Target, a BrnT family toxin from Verrucomicrobiota (possibly a single domain of it): MEFDWINSPAGLGDLTPREVEETFEDPFSIRLLPELDDSSDARYFILGRAVSGKLLFTVFWTDGKRYRIIQSRVMTEAEAGFYERKNAELNN

Starting nanobody, numbered sequentially along the chain: QVQLVESGGGLVQAGDSLRLSCAASGRTFGIQNMAWFRQAPGKEREFVAAIRLIGGGAYYADSVRGRFTISKDNAKNTVNLRMNSLKSEDTAIYYCAALIVRISLSTGEISDTEYWGQGTQVTVSS

A model of the two together, with the target as the first chain:
């Protein structure tokens, strides 16, 4: 997994690139597609936990080898609830 | 859209091994996990095995644990089920399934969709 930070905007706020990268290594991370299933929205989304325990929502682009982070932030309460609930479902 | 195509089914004898494959195409990046289910005539469809595409965790029904192995090949967008020590009760149509989760940025609503293949027949004779 290779991240392209050269073209990534400063949409991380107080987050570090390492924290964001860690969420992609989270074995419980949840990848999301946009609701509209067409090329007009080429963004992907991930819900993941950093090593520190931070729960992050990240918007990114990827070609399968290189990942370009567009934005990352702490999950909302609703997003964190979904993360926990869906992981329980996926392990059934 | 995601499409799933199963292959590798056939007629074998008890004790034999068989390998099923499931090829996924379309928007496959968003697949959370893939699974195998089976359905014998006159019975309800039952879970066989599943694998998380992130992290690679694998899960098995008790009836197949130790005999079946699920694995993934992300480069080929395929999931395989190696079935060893086959028994007559393993006779069924085997279906591949995939789960995709979607989010609406306008509403924040999250939903999921299950995709299913058309199935491949496995018949185990004694």
């Amino acid at each position: 997994m290779e991240f392209d930070w050269i073209n990534s905007p400063a949409g991380l706020g107080d987050l570090t690139p390492r924290e964001v990268e860690e969420t992609f290594e989270d074995p419980f991370s949840i990848r999301l597609l946009p609701e509209l299933d067409d090329s007009s929205d080429a963004r992907y989304f991930i819900l993941g936990r950093a090593v520190s325990g931070k729960l992050l929502f990240t918007v990114f682009w990827t070609d399968g080898k290189r990942y370009r982070i567009i934005q990352s932030r702490v999950m909302t309460e609703a997003e964190a609830g979904f993360y926990e609930r869906k992981n329980a479902e996926l392990n059934n | 859209q995601v499409q799933l195509v199963e292959s590798g089914g056939g007629l074998v004898q008890a004790g034999d091994s068989l390998r099923l494959s499931c090829a996924a195409s379309g928007r496959t990046f968003g697949i959370q996990n893939m699974a195998w289910f089976r359905q014998a005539p006159g019975k309800e469809r039952e879970f066989v095995a599943a694998i998380r595409l992130i992290g690679g965790g694998a899960y098995y029904a008790d009836s197949v644990r130790g005999r079946f192995t699920i694995s993934k090949d992300n480069a080929k967008n395929t999931v395989n089920l190696r079935m060893n020590s086959l028994k007559s009760e393993d006779t069924a149509i085997y279906y591949c399934a995939a789960l995709i989760v979607r989010i609406s940025l306008s509403t924040g609503e999250i939903s999921d969709t299950e995709y299913w293949g058309q199935g491949t027949q496995v018949t185990v004779s004694s």

All structures and outcomes here are predictions from computation, and none has been tested by experiment.

Trial 1 changes the binder by R27Y in CDR1 and V101M in CDR3. Predicted verdict: neutral for binding. Tyrosine gives up arginine's salt bridge to target D37. Methionine keeps valine's backbone hydrogen bond to target L33 and its packing against target L32 and F82, and also reaches I30 and K86. Gain and loss may cancel, and the starting design remains the parent sequence.

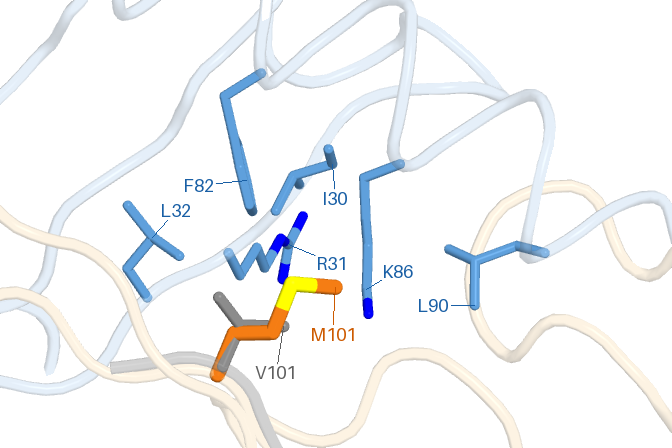
V101M beside target I30, L32, F82 and K86, with the old side chain in gray, the new one in orange and target residues in blue. Here and below, any dashes link polar atoms that lie close in one sampled model; the discussion ignores those that don't recur across predictions.

In trial 2, R27K, G30A and L99I, placed in the parent sequence, seem inconsequential for predicted binding. In CDR1, lysine trades the salt bridge with target D37 for contact with target L33, and alanine adds a methyl group against target L33 and Y44. CDR3 position 99 has little target contact either way. None of the swaps is kept.

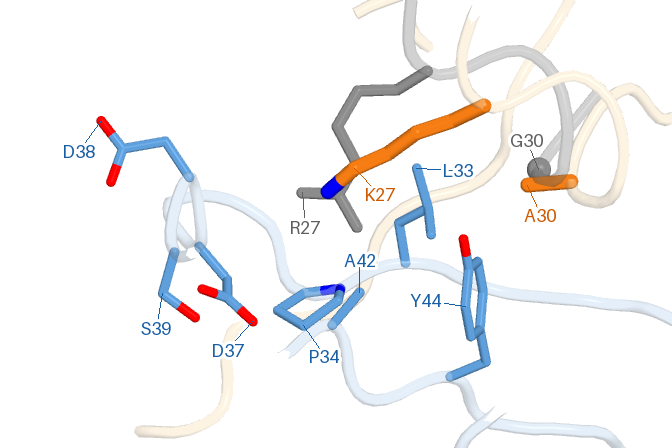
R27K and G30A near target L33, D37 and Y44.

Trial 3 makes R102Y and I103L in CDR3, and this variant is expected to bind far more strongly than the parent sequence. Tyrosine lies against target L33 and E35 as arginine did, minus a hydrogen bond to the P34 backbone. Leucine, like isoleucine, sits in the hydrophobic patch of target L32, F45 and F57, with backbone hydrogen bonds to L33 and E35. Such similar contacts do not explain so large a gain, though an aromatic ring may cover target L33 better than a charged chain. Both swaps enter the parent sequence.

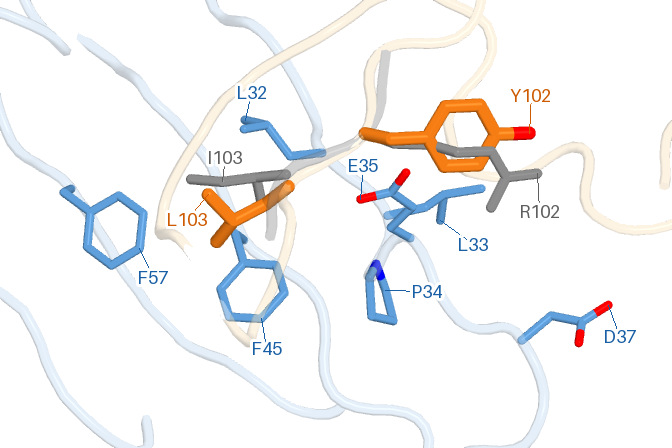
I103L and R102Y with target L32, L33, E35, F45 and F57.

The trial 4 variant, with I54Y in CDR2 and L105Y and D112F in CDR3, is predicted to be a far weaker binder than the parent sequence. Before the swaps, binder I54 rests on target P27 and R31, binder L105 rests on target P34 and F45, and binder D112 pairs with target K86. The variant cannot be placed reliably on the target, so its contacts are unknown. Added bulk or the lost charge could be responsible, and the swaps are dropped.

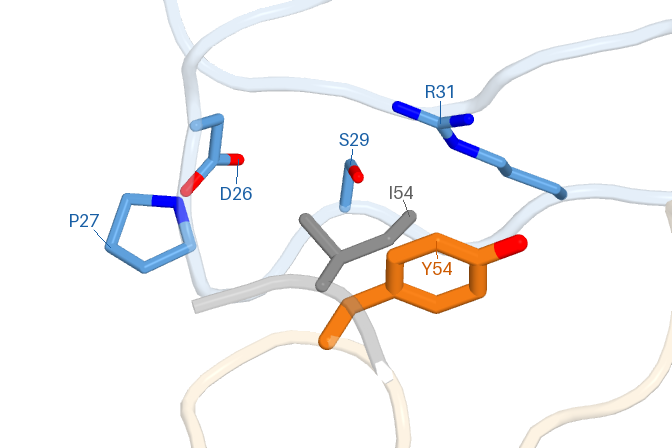
The I54Y swap near target P27, S29 and R31.

What I54T, S104G and D112N produce in trial 5 is weaker modelled binding. Threonine keeps target P27 but lets go of R31, while CDR3 position 104 only grazes target E35 before and after. Asparagine resembles aspartate in shape but has no charge, so the salt bridge to target K86 disappears. The losses at 54 and 112 are both plausible causes, and the parent sequence stands.

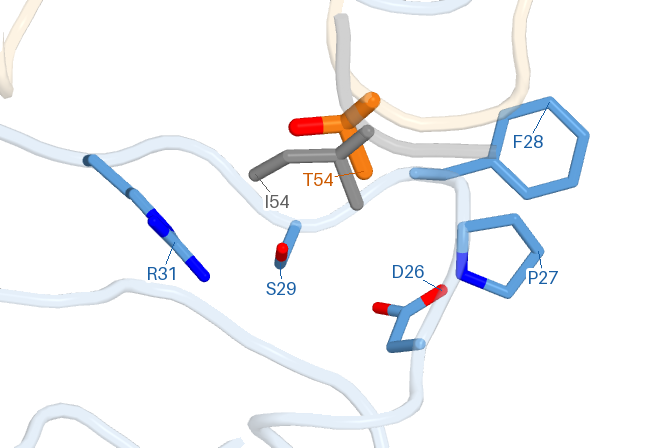
I54T next to target P27 and R31.

Trial 6 changes Q32R in CDR1 and L103T in CDR3. Predicted verdict: strongly destabilizing for binding. Arginine leaves glutamine's hydrogen bond to the target R31 backbone and bonds to target K86 and N87 instead. Threonine retains the backbone pairing at 103 but no longer reaches target F57. A small polar residue probably fills this hydrophobic patch poorly, although the arginine may share the blame. Neither is kept.

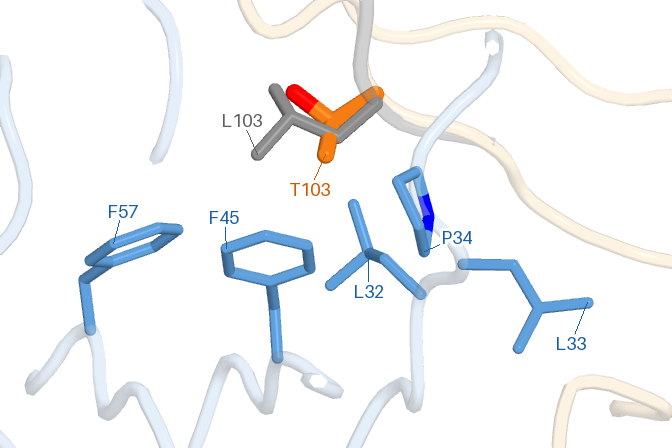
L103T facing target L32, F45 and F57.

In trial 7, Q32L, L103Y and I110P appear favorable to predicted binding. Tyrosine covers target L32, F45 and F57 as leucine did, and extends to hydrogen-bond with E79 on a target helix. Proline, in CDR3, keeps target F82 and exchanges target L32 for E79. The new binder leucine at 32 loses glutamine's hydrogen bond and makes only light contact. A ring with a polar tip seems well suited to a hydrophobic patch with an acidic rim, but the gain belongs to the swaps together. All three join the parent sequence.

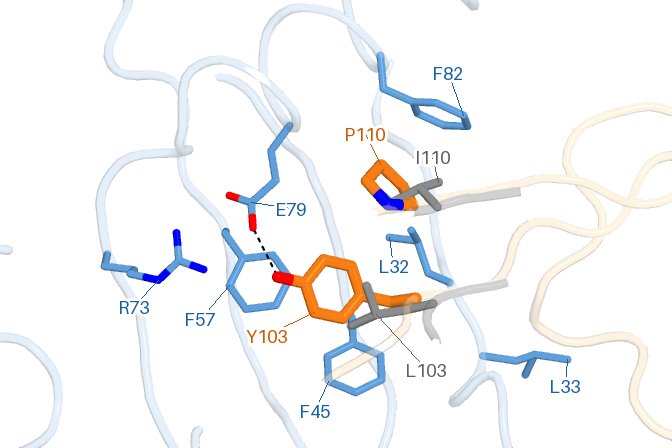
L103Y and I110P with target L32, F45, F57, E79 and F82.

Trial 8 combines G30Q, I54T and P110M, a variant expected to bind far more weakly than the parent sequence. Glutamine presses against target R31, L32, L33 and Y44, where glycine made little contact, and methionine adds target L32 to proline's partners. Meanwhile threonine loosens the hold on target P27 and R31, and binder R27 loses its salt bridge to target D37. A large residue at 30 may displace CDR1, so extra contact need not mean a better fit. The swaps are discarded.

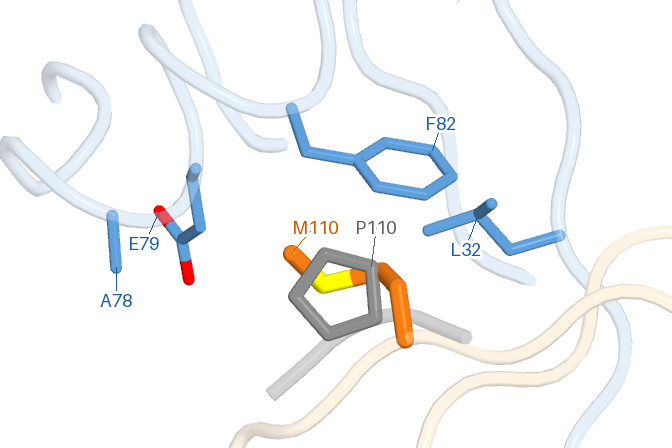
P110M beside target L32, E79 and F82.

The trial 9 variant, carrying G30L, Y59K and Y103L, is computed to be a much weaker binder than the parent sequence. Leucine at 30 meets target L33 and Y44, while binder R27 loses packing against L33 and D37. In CDR2, lysine replaces tyrosine's contacts with target L90 and N91 by a hydrogen bond to the E89 backbone. Leucine at 103 packs only against target F45. Since it served well in trial 3, its poor seating may reflect the surrounding changes. Nothing is carried forward.

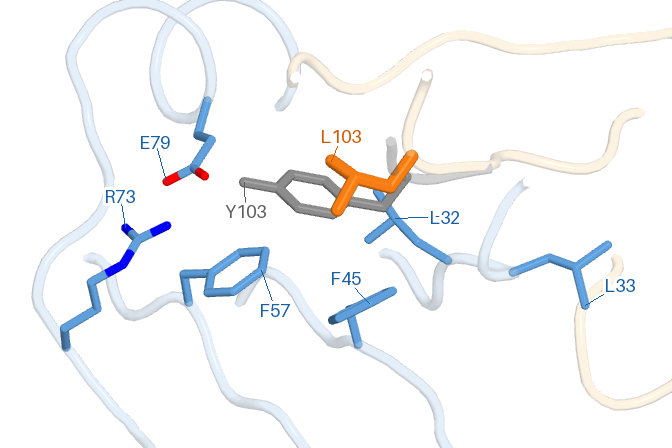
Y103L among target L32, F45, F57 and E79.

What G30V, I54T and Y103F produce in trial 10 is much weaker predicted binding. Phenylalanine keeps tyrosine's packing but lacks the hydroxyl that bonds to target E79. Valine fills the space beside target R31, L33 and Y44, and threonine again weakens the contact with target P27 and R31. Both I54T and enlargement of binder G30 beyond alanine have appeared in earlier setbacks, so the hydroxyl cannot be singled out. The parent sequence is unchanged.

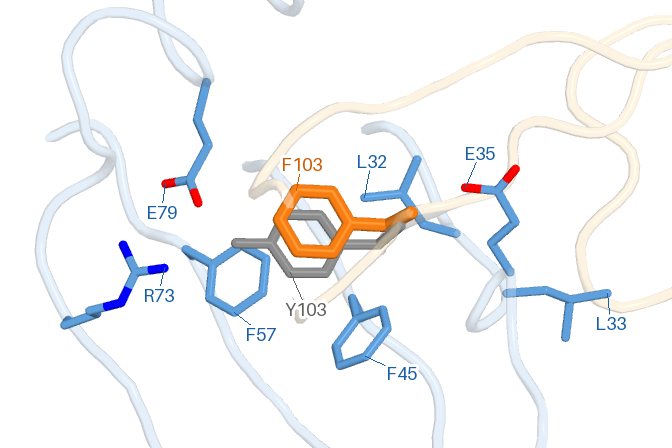
Y103F with target L32, F45, F57 and E79.

Trial 11 changes R27Y, L105P and P110A. Predicted verdict: destabilizing for binding. Tyrosine forfeits the salt bridge to target D37, and alanine keeps target F82 but loses E79. Proline still meets target F45, though the neighboring binder S104 loses its hydrogen bond to target E35. R27Y was part of a neutral variant in trial 1, so the CDR3 swaps may matter more, perhaps by altering the loop's shape. The set is dropped.

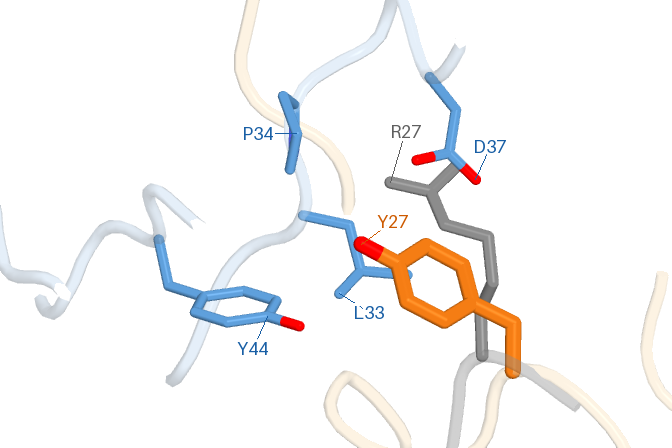
R27Y near target L33 and D37.

In trial 12, L53M, Y103I and P110I seem to make little difference to modelled binding. CDR2 position 53 has no lasting target contact with either residue. Isoleucine at 103 keeps target L32, F45 and F57 and the backbone pairing, without reaching E79. Isoleucine at 110 lies against target L32 and F82. The hydrogen bond to E79 therefore looks dispensable when the hydrophobic patch is well covered. The parent sequence stays as it is.

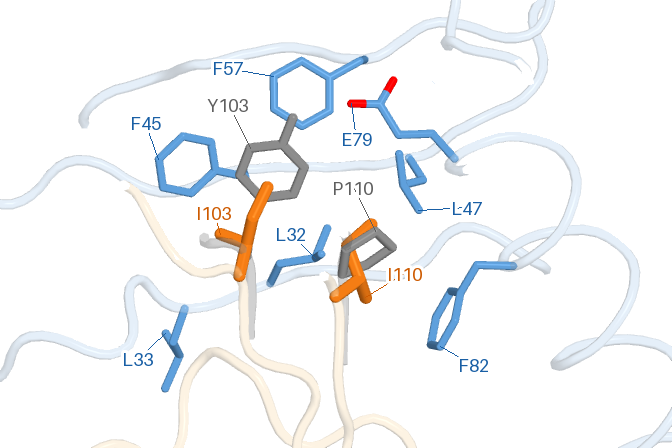
Y103I and P110I with target L32, F45, F57, E79 and F82.

Trial 13 introduces F29M in CDR1 with L105E and S111Y in CDR3, and the variant is expected to bind more strongly than the parent sequence. Methionine keeps target L33 and Y44 but gives up R31 and F60. Glutamate preserves leucine's contact with target F45 and adds a salt bridge to R43. Tyrosine, where serine only brushed target F82, lies against target E35 and hydrogen-bonds to it. These new polar pairings plausibly drive the gain, though none is tested alone. All three swaps pass into the parent sequence.

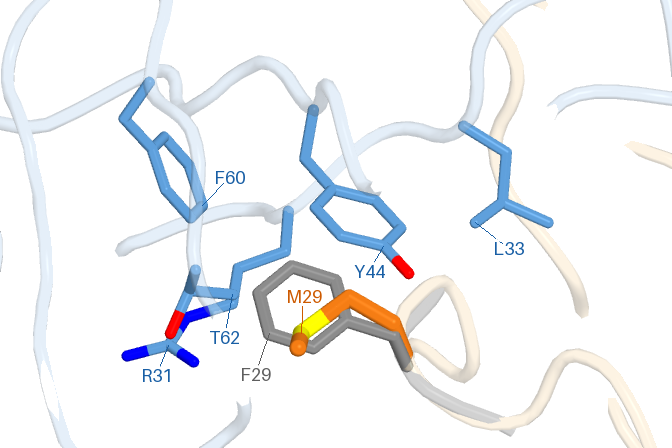
F29M beside target R31, L33, Y44 and F60.

The trial 14 variant, with V101Y and Y103N, is predicted to be a far weaker binder than the parent sequence. Tyrosine at 101 keeps valine's partners and adds target K86, which binder L32 stops contacting. Asparagine still touches target L32, F45 and F57 but loses E79. Burying an amide among hydrophobic side chains is probably costly, and the ring at 101 may crowd its neighbors. Both swaps are dropped.

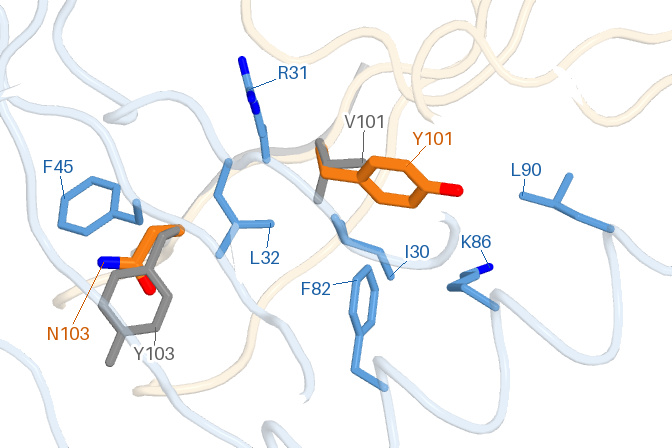
Y103N and V101Y with target I30, L32, F45, F82 and K86.

What M29Q, V101Y and Y103R produce in trial 15 is far weaker computed binding. Glutamine loosens methionine's contact with target L33 and Y44, and tyrosine at 101 again reaches target K86 as binder L32 loses it. Arginine lies across the hydrophobic patch, loses target E79 and brings a positive charge close to target R73. Repulsion is a reasonable suspect, but V101Y is shared with the previous trial and could contribute to both results. The parent sequence holds.

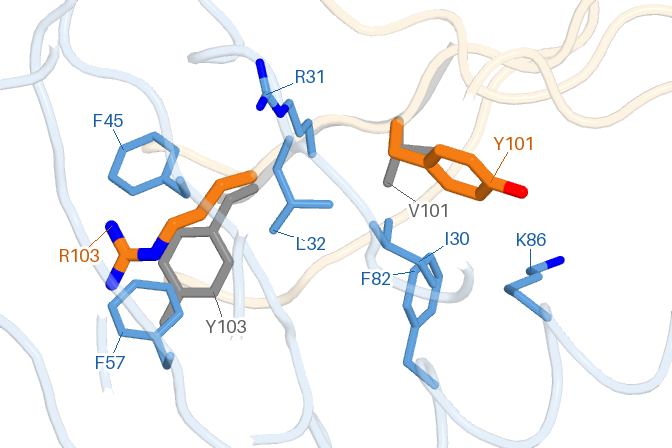
Y103R and V101Y with target L32, F45, F57, F82 and K86.

Trial 16 changes G30V, Y102G and Y103L. Predicted verdict: strongly destabilizing for binding. Glycine at 102 removes the ring that covered target L33, and leucine keeps target F45 and F57 but loses L32 and E79. Valine at 30 meets target L33 and Y44, while binder R27 loses its contacts with target P34 and D37. Thinner CDR3 packing and a shifted CDR1 may both count, and no swap is retained.

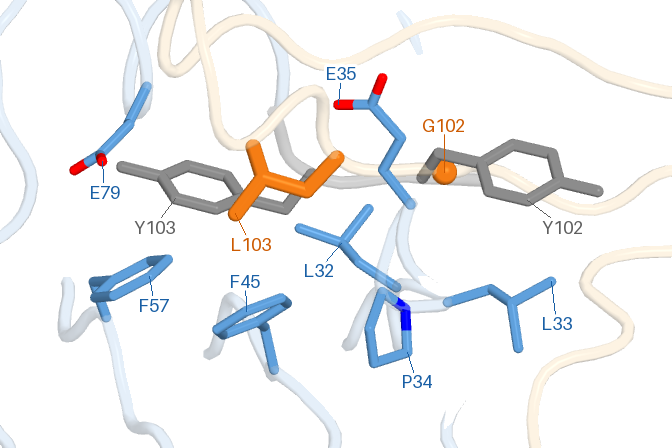
Y103L and Y102G with target L32, L33, F45, F57 and E79.

In trial 17, the CDR2 swaps R52W and Y59F appear unfavorable to predicted binding. Arginine hydrogen-bonds to the backbone of target P27, F28 and S29 and to N87, whereas tryptophan only rests against target K86 and L90. Phenylalanine keeps target L90 but loses N91. This part of the target seems to reward hydrogen bonding over added hydrophobic surface. The parent sequence keeps R52 and Y59.

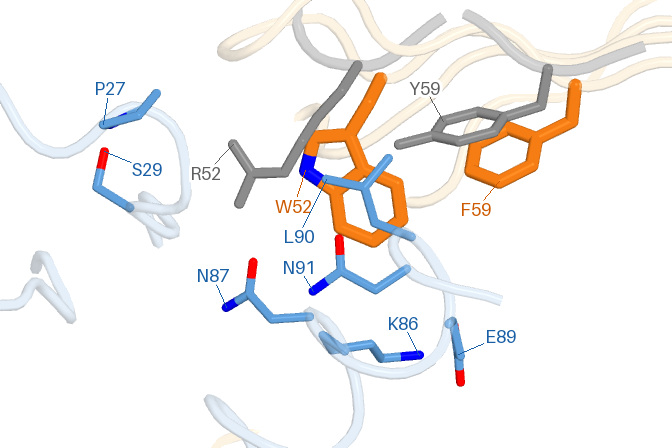
R52W and Y59F with target P27, S29, N87, L90 and N91.

Trial 18 makes I100K, Y102N and G108E in CDR3, a variant expected to bind far more weakly than the parent sequence. Lysine still contacts target L33, but places a charge beside that hydrophobic residue, and asparagine only skims it where tyrosine lay against it. Glutamate at 108 sits near the likewise acidic target E79, with little direct contact. Poorer coverage of target L33 is a plausible cause, as in trial 16. The swaps are discarded.

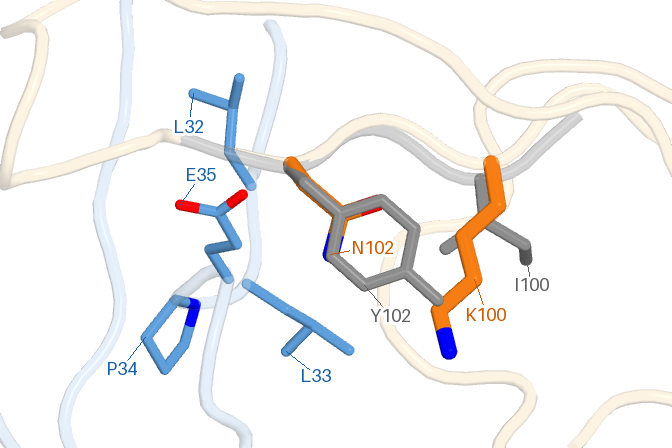
Y102N and I100K near target L32, L33, P34 and E35.

The best design is the parent sequence from trial 13, predicted to bind far better than the start and with a confidently modelled interface. It carries F29M, Q32L, R102Y, I103Y, L105E, I110P and S111Y.

Final sequence: QVQLVESGGGLVQAGDSLRLSCAASGRTMGILNMAWFRQAPGKEREFVAAIRLIGGGAYYADSVRGRFTISKDNAKNTVNLRMNSLKSEDTAIYYCAALIVYYSESTGEPYDTEYWGQGTQVTVSS

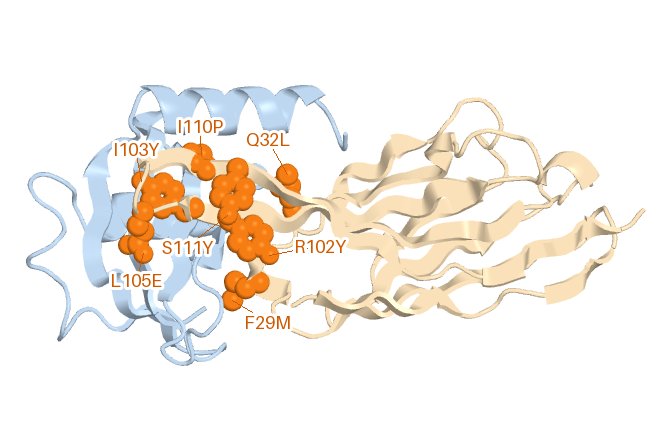
The whole final complex, with the target in pale blue, the binder in pale orange and the side chains that differ from the start as orange spheres.

Because the swaps always come in groups, preferences at single positions are inferences. The predictions favor a CDR3 that pairs its backbone with the target strand around L33, through binder positions 101 and 103. They favor valine or a similarly nonpolar aliphatic residue at 101, tyrosine at 102 over target L33, and tyrosine or a well-seated isoleucine or leucine at 103 against target L32, F45 and F57. Proline or isoleucine at 110 covers target F82.

Around this core, the predictions favor matched polar partners: binder E105 with target R43, binder Y111 with target E35, and binder D112 with target K86. In CDR2 they favor R52 for hydrogen bonds to the target backbone from P27 to S29, I54 against target P27 and R31, and Y59 against target L90 and N91. In CDR1, methionine at 29 and leucine at 32 belong to the best design, while position 27 seems more tolerant.

The swaps to avoid are those that recur in variants predicted to bind less well: anything larger than alanine at binder position 30, threonine at 54, tyrosine at 101, small residues at 102, threonine, asparagine or arginine at 103, and loss of the negative charge at 112.